Interviewer: The target is procollagen-lysine,2-oxoglutarate 5-dioxygenase 3.

Target sequence: MGRAWHCCQGLSAHCAQDSRLAGGYENVPTVDIHMKQVGYEDQWLQLLRTYVGPMTEKLFPGYHTKTRAVMNFVVRYRPDEQPSLRPHHDSSTFTLNVALNHKGLDYEGGGCRFLRYDCVVSAPRKGWGLLHPGRLTHYHEGLPTTRGTRYIMVSFVDP

Starting minibinder: GELDRRYDVIGVLLKLDIYSTEEEAQAVADELRAEQDDPNVVPAVVQLSDDSYVVQMTIKVPAQ

All structures and outcomes here are computed predictions, not measurements.

The binder's Ile10 rests against the target's Phe114, Tyr117 and Cys119, and its backbone hydrogen-bonds to His138. What does Ile10→His do?

Designer: Predicted affinity is far lower than for the starting design, our reference. No reliable binding position emerges, so I can only infer that histidine is too polar for this hydrophobic patch.

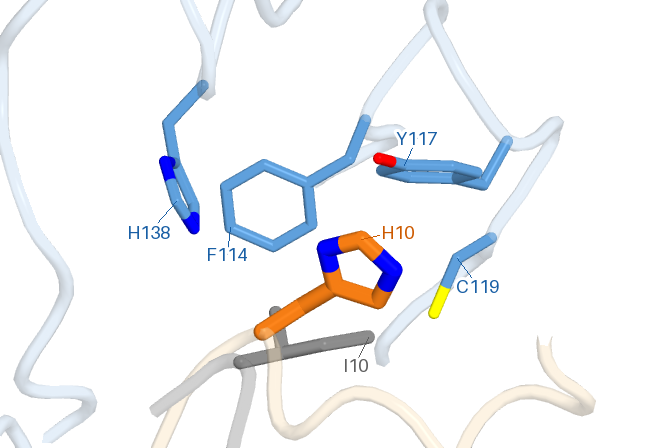
Ile10→His, old side chain gray and new orange, with target Phe114, Tyr117, Cys119 and His138 in blue. Dashes in these pictures mark polar contacts in a single prediction; some don't hold up in repeat predictions, and the text doesn't count them.

Interviewer: Gly11, also on the binder's first strand, grazes target Phe60, Leu131 and His132. What about Gly11→Pro?

Designer: It comes out far behind in the prediction, without a dependable pose. Proline lacks a backbone NH and may distort the strand.

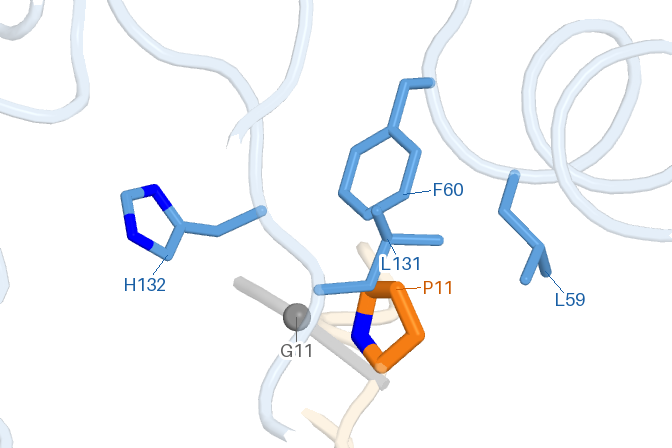
Gly11→Pro overlaid on the reference pose, near target Phe60, Leu131 and His132.

Interviewer: Leu16, in a binder loop, touches target Val98 and pairs backbones with Gly127. And Leu16→His?

Designer: Predicted affinity is lower. Histidine meets target Trp5 and Gly127 but loses Val98 and the backbone bond, probably loosening the loop.

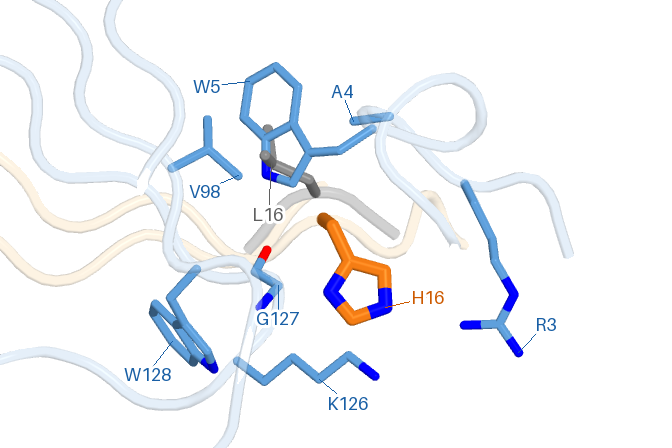
Leu16→His near target Trp5, Val98 and Gly127.

Interviewer: How does Thr58→Met fare, where the binder's third strand just brushes target Leu59?

Designer: The prediction is about level. Methionine settles against Leu59, apparently adding little, so threonine stays.

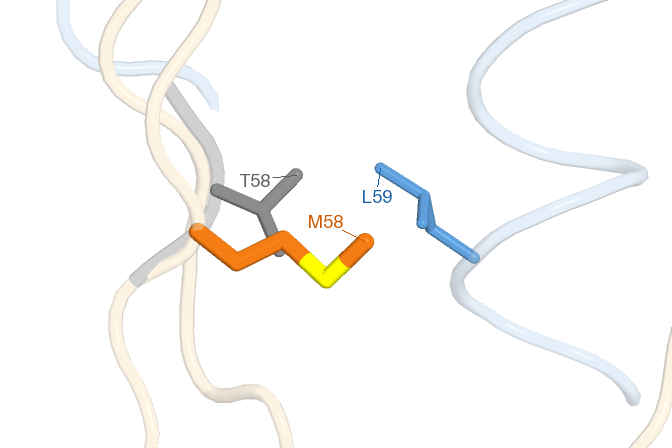
Thr58→Met beside target Leu59.

Interviewer: What about Gly11→Leu, given glycine's faint contact with the target?

Designer: It comes out behind in the prediction. Leucine reaches target Phe114, Val121, Leu130 and His132, but binder Ile10 loses Phe114 and binder Val61 loses target Cys119. The added bulk seems to displace its neighbors.

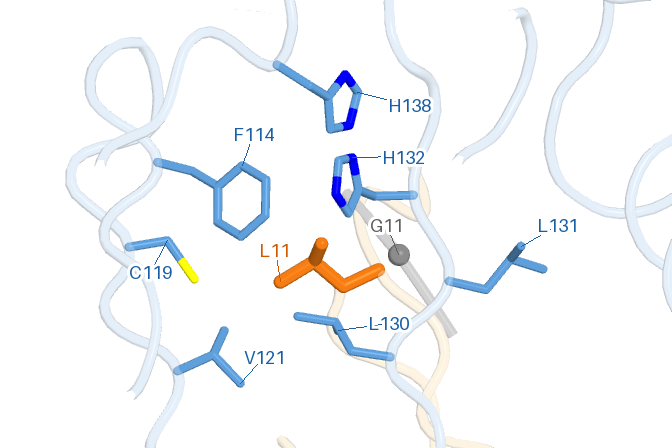
Gly11→Leu among target Phe114, Val121, Leu130 and His132.

Interviewer: Ile59, on the binder's third strand, leans on target Val121. What follows from Ile59→Phe?

Designer: Much lower predicted affinity. The ring keeps Val121 and adds target Leu130; other contacts appear elsewhere, while binder Val61 loses target Cys119. Crowding is possible, but the contacts don't explain so large a drop.

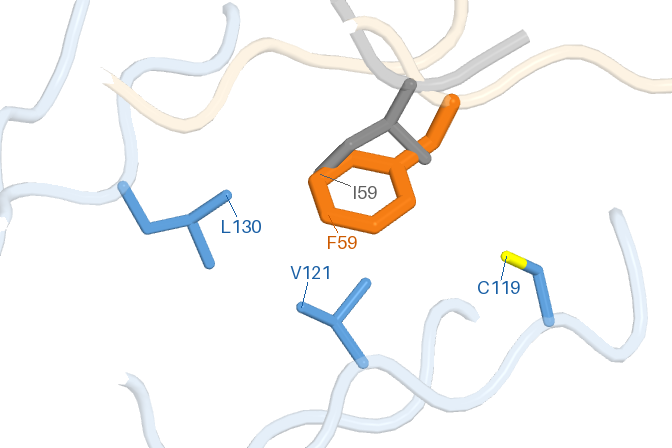
Ile59→Phe near target Cys119, Val121 and Leu130.

Interviewer: And Ile10→Thr, at the target's Phe114, Tyr117 and Cys119 patch?

Designer: Predicted affinity is lower. Threonine keeps Tyr117 and adds a hydrogen bond to target His138, which apparently cannot replace the lost packing against Phe114 and Cys119.

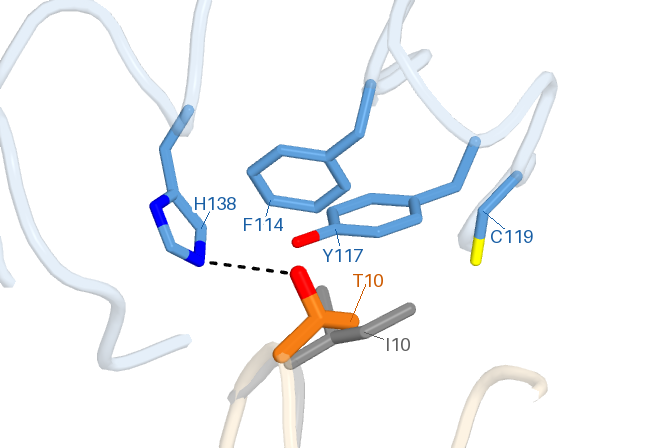
Ile10→Thr with target Phe114, Tyr117, Cys119 and His138.

Interviewer: Binder Gly11 has little contact, while Leu32, on the binder's helix, lies against target Trp128. What does Gly11→Pro + Leu32→Glu give?

Designer: The pair comes out far behind in the prediction, and the binder shifts. Proline touches target Phe60 and bonds through its backbone to His138, while glutamate only skims Arg125 and Trp128. Proline alone is already damaging, so glutamate's share is unclear.

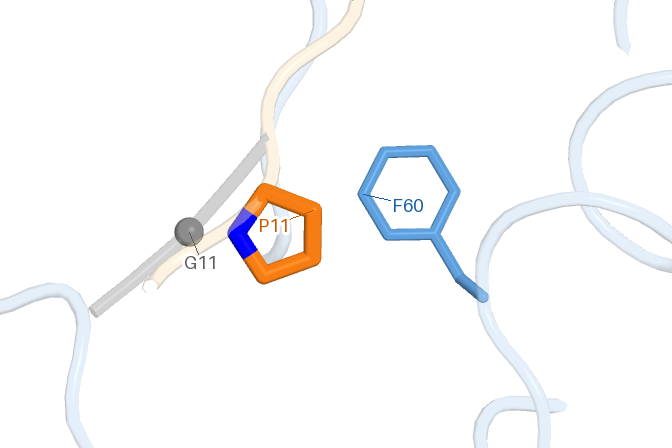
Gly11→Pro near target Phe60, with the reference binder overlaid on the new pose.

Interviewer: Binder Leu14 touches target Tyr51 and pairs backbones with Gly129. What about Leu14→Asp + Leu32→Phe, which also changes the helix residue on target Trp128?

Designer: Predicted affinity is about unchanged, and neither mutation is kept. Both new residues contact Trp128, aspartate with a hydrogen bond. The strand appears to slip by one residue, with binder Gly11 and Leu13 now pairing with target Leu131 and Gly129, so this says little about either mutation in the original pose.

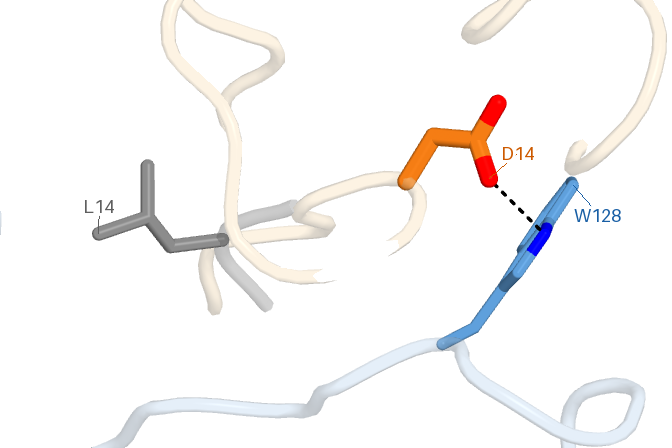
Leu14→Asp near target Trp128, with the reference binder overlaid on the new pose.

Interviewer: What if Ile10→Lys replaces the isoleucine against target Phe114, Tyr117 and Cys119?

Designer: Predicted affinity is far lower. Lysine retains Tyr117 and the backbone bond to target His138, but loses the other two. A charge probably suits this greasy patch poorly.

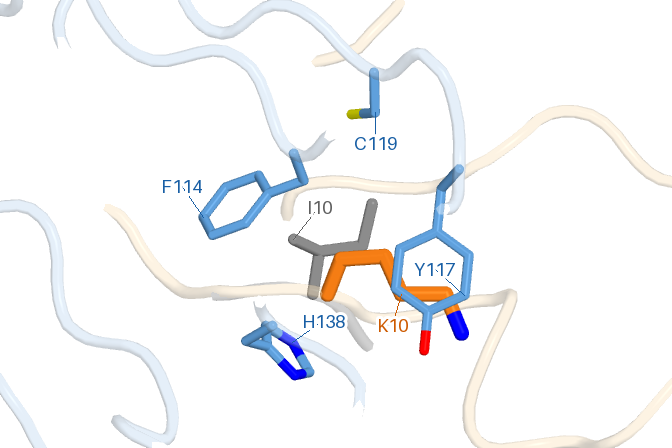
Ile10→Lys with target Phe114, Tyr117, Cys119 and His138.

Interviewer: And Leu14→Val, where leucine meets target Tyr51 and Gly129?

Designer: It comes out ahead in the prediction and becomes the reference. Valine keeps the backbone bond to Gly129 and nestles against that residue. Its compact, beta-branched shape favors strands and may steady the pairing.

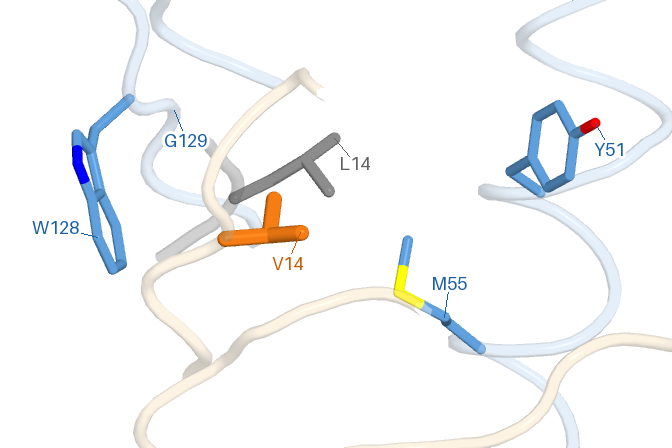
Leu14→Val near target Tyr51, Met55 and Gly129.

Interviewer: Gln56, on the binder's third strand, lightly contacts target Met55 and Leu59. What does Gln56→Val do?

Designer: Predicted affinity is higher, so Val56 joins Val14 in the reference. Valine itself only grazes Met55, but binder Val12, Leu16 and Leu48 gain contacts with target Phe60, Tyr51 and Pro54, respectively. A smaller, nonpolar residue may let the surfaces settle together.

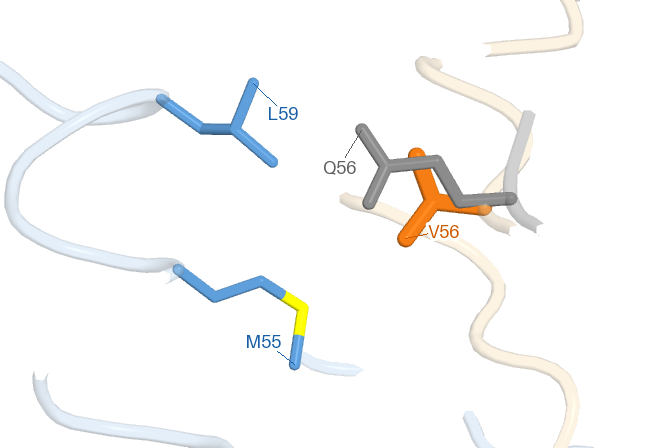
Gln56→Val beside target Met55 and Leu59.

Interviewer: On this reference, binder Gly11 still just skims target Phe60, Leu131 and His132. How does Gly11→Pro fare here?

Designer: Far behind in the prediction. Proline contacts target Phe114 and Leu130, while binder Leu16 and Leu48 lose target Tyr51 and Thr50, respectively. Strand distortion remains a plausible cause.

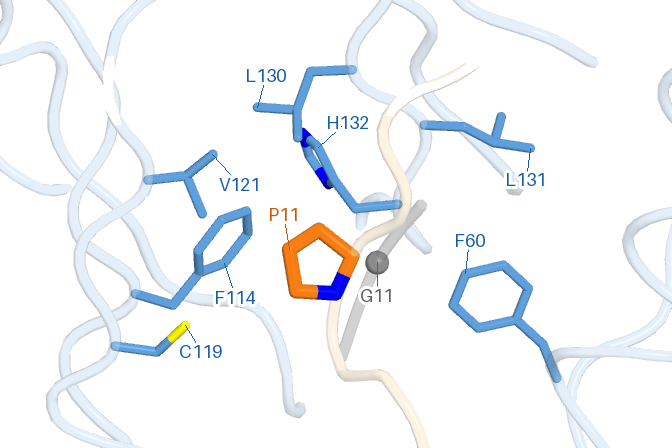
Gly11→Pro among target Phe60, Phe114, Leu130 and Leu131.

Interviewer: Binder Ile10 now touches target Phe114, Tyr117, Cys119 and His138. What about Ile10→Tyr?

Designer: The prediction is roughly even, and isoleucine stays. Tyrosine keeps all but Cys119 and hydrogen-bonds to the backbone of target Thr137. Its large ring probably supplies enough hydrophobic surface to substitute.

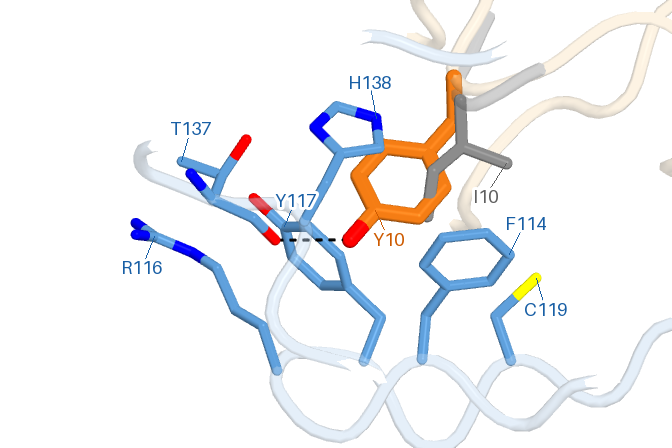
Ile10→Tyr with target Phe114, Tyr117, Thr137 and His138.

Interviewer: Binder Val14 sits against target Met55 and pairs with Gly129. What happens with Val14→Asp?

Designer: Predicted affinity is much lower. Aspartate keeps the pairing and hydrogen-bonds to target Tyr51, but binder Val12 loses target Leu59 and Phe60. Burying a charge here is probably costly; the earlier aspartate variant may escape that cost by shifting.

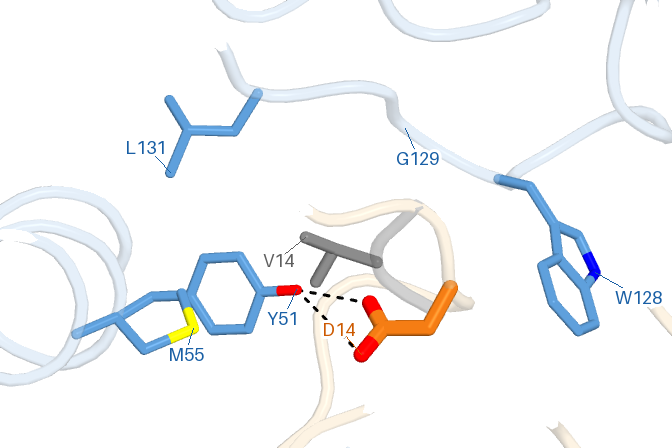
Val14→Asp near target Tyr51, Met55 and Gly129.

Interviewer: And Lys15→Arg, where the binder's first strand lies on target Trp128?

Designer: That comes out behind in the prediction. Arginine still meets Trp128, while binder Val46 loses target Met55. The contacts offer no clear explanation.

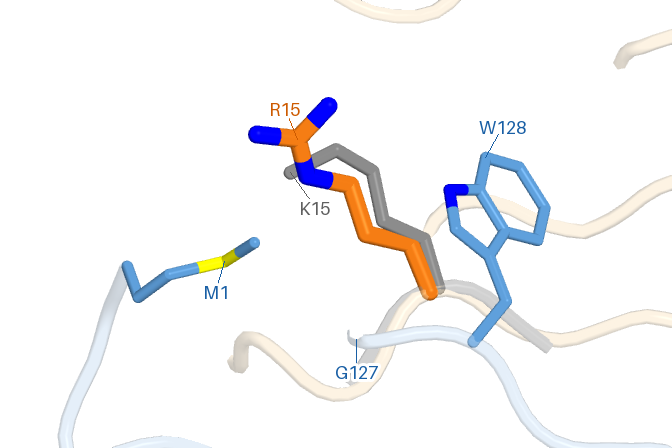
Lys15→Arg near target Met1, Gly127 and Trp128.

Interviewer: Binder Val12 touches target Leu59 and Phe60 and pairs backbones with Leu131. What does Val12→Leu give?

Designer: Lower predicted affinity, although leucine keeps those contacts and adds packing against target Met55 and Leu131. Valine's smaller size and strand preference may matter more than extra contact.

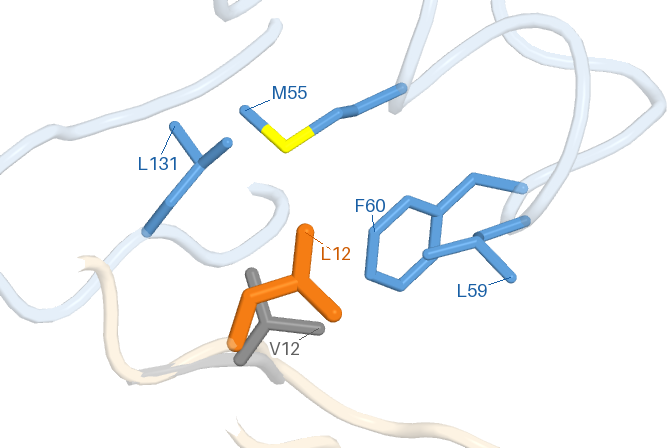
Val12→Leu among target Met55, Leu59, Phe60 and Leu131.

Interviewer: On the binder's first strand, Asp8 has no consistent partner, and Leu13 touches target Trp128 and Leu130. What about Asp8→Glu + Leu13→Tyr?

Designer: The pair comes out ahead in the prediction, and both enter the reference. Glutamate lies against target Tyr117 and hydrogen-bonds to it. Tyrosine keeps leucine's contacts, adds target Val121, Ser122 and Pro124, and hydrogen-bonds to the Ser122 backbone. Longer reach may help both, but neither can be credited alone.

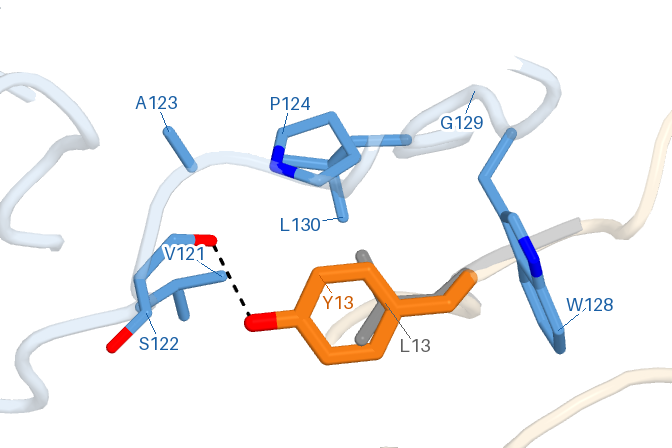
Leu13→Tyr with target Val121, Ser122, Pro124, Trp128 and Leu130.

Interviewer: Leu48, on the binder's second strand, meets target Thr50 and Pro54. And Leu48→Ile?

Designer: Predicted affinity hardly moves, so leucine stays. Isoleucine keeps Pro54 and trades Thr50 for target Tyr51, apparently an even exchange.

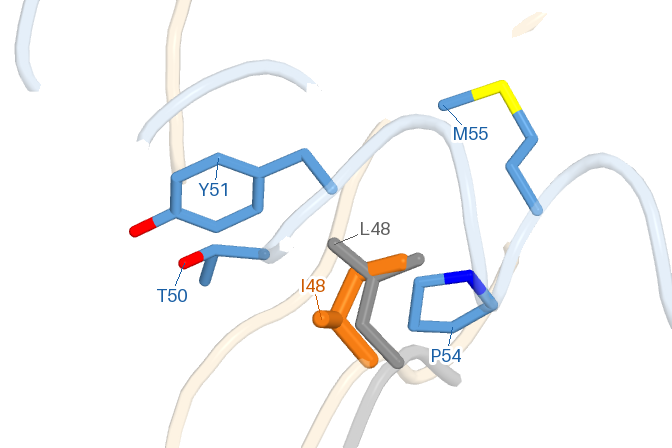
Leu48→Ile near target Thr50, Tyr51 and Pro54.

Interviewer: Which design is best overall?

Designer: The one carrying Asp8→Glu + Leu13→Tyr + Leu14→Val + Gln56→Val. It comes out far ahead of the start in the prediction, with a confidently modelled interface.

Final sequence: GELDRRYEVIGVYVKLDIYSTEEEAQAVADELRAEQDDPNVVPAVVQLSDDSYVVVMTIKVPAQ

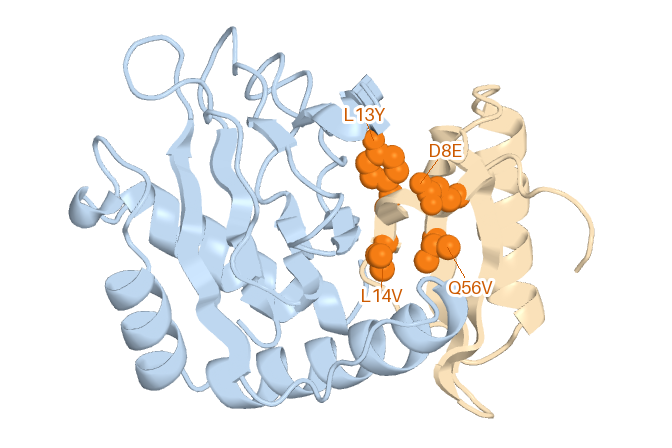
The final complex, target pale blue and binder pale orange, with the side chains changed from the start as orange spheres.

Interviewer: What does this target want from a binder?

Designer: The predictions favor a strand and adjoining loop whose positions 12, 14 and 16 pair backbones with target Leu131, Gly129 and Gly127. Compact valines suit 12 and 14, facing the target's helical surface from Tyr51 to Leu59, and leucine suits 16. Position 10 needs hydrophobic surface, from isoleucine or tyrosine, against target Phe114 and Tyr117.

Binder Tyr13, Lys15, Leu32 and Met57 gather around target Trp128. Glu8 and Tyr13 are favored as a pair, adding packing and hydrogen bonds, and a small nonpolar residue is favored at 56.

The predictions argue against proline or added bulk at 11, histidine, threonine or lysine at 10, histidine at 16, and aspartate at 14 in this pose. They also disfavor enlarging Val12, Lys15 or Ile59: touching more of the target does not by itself raise predicted affinity.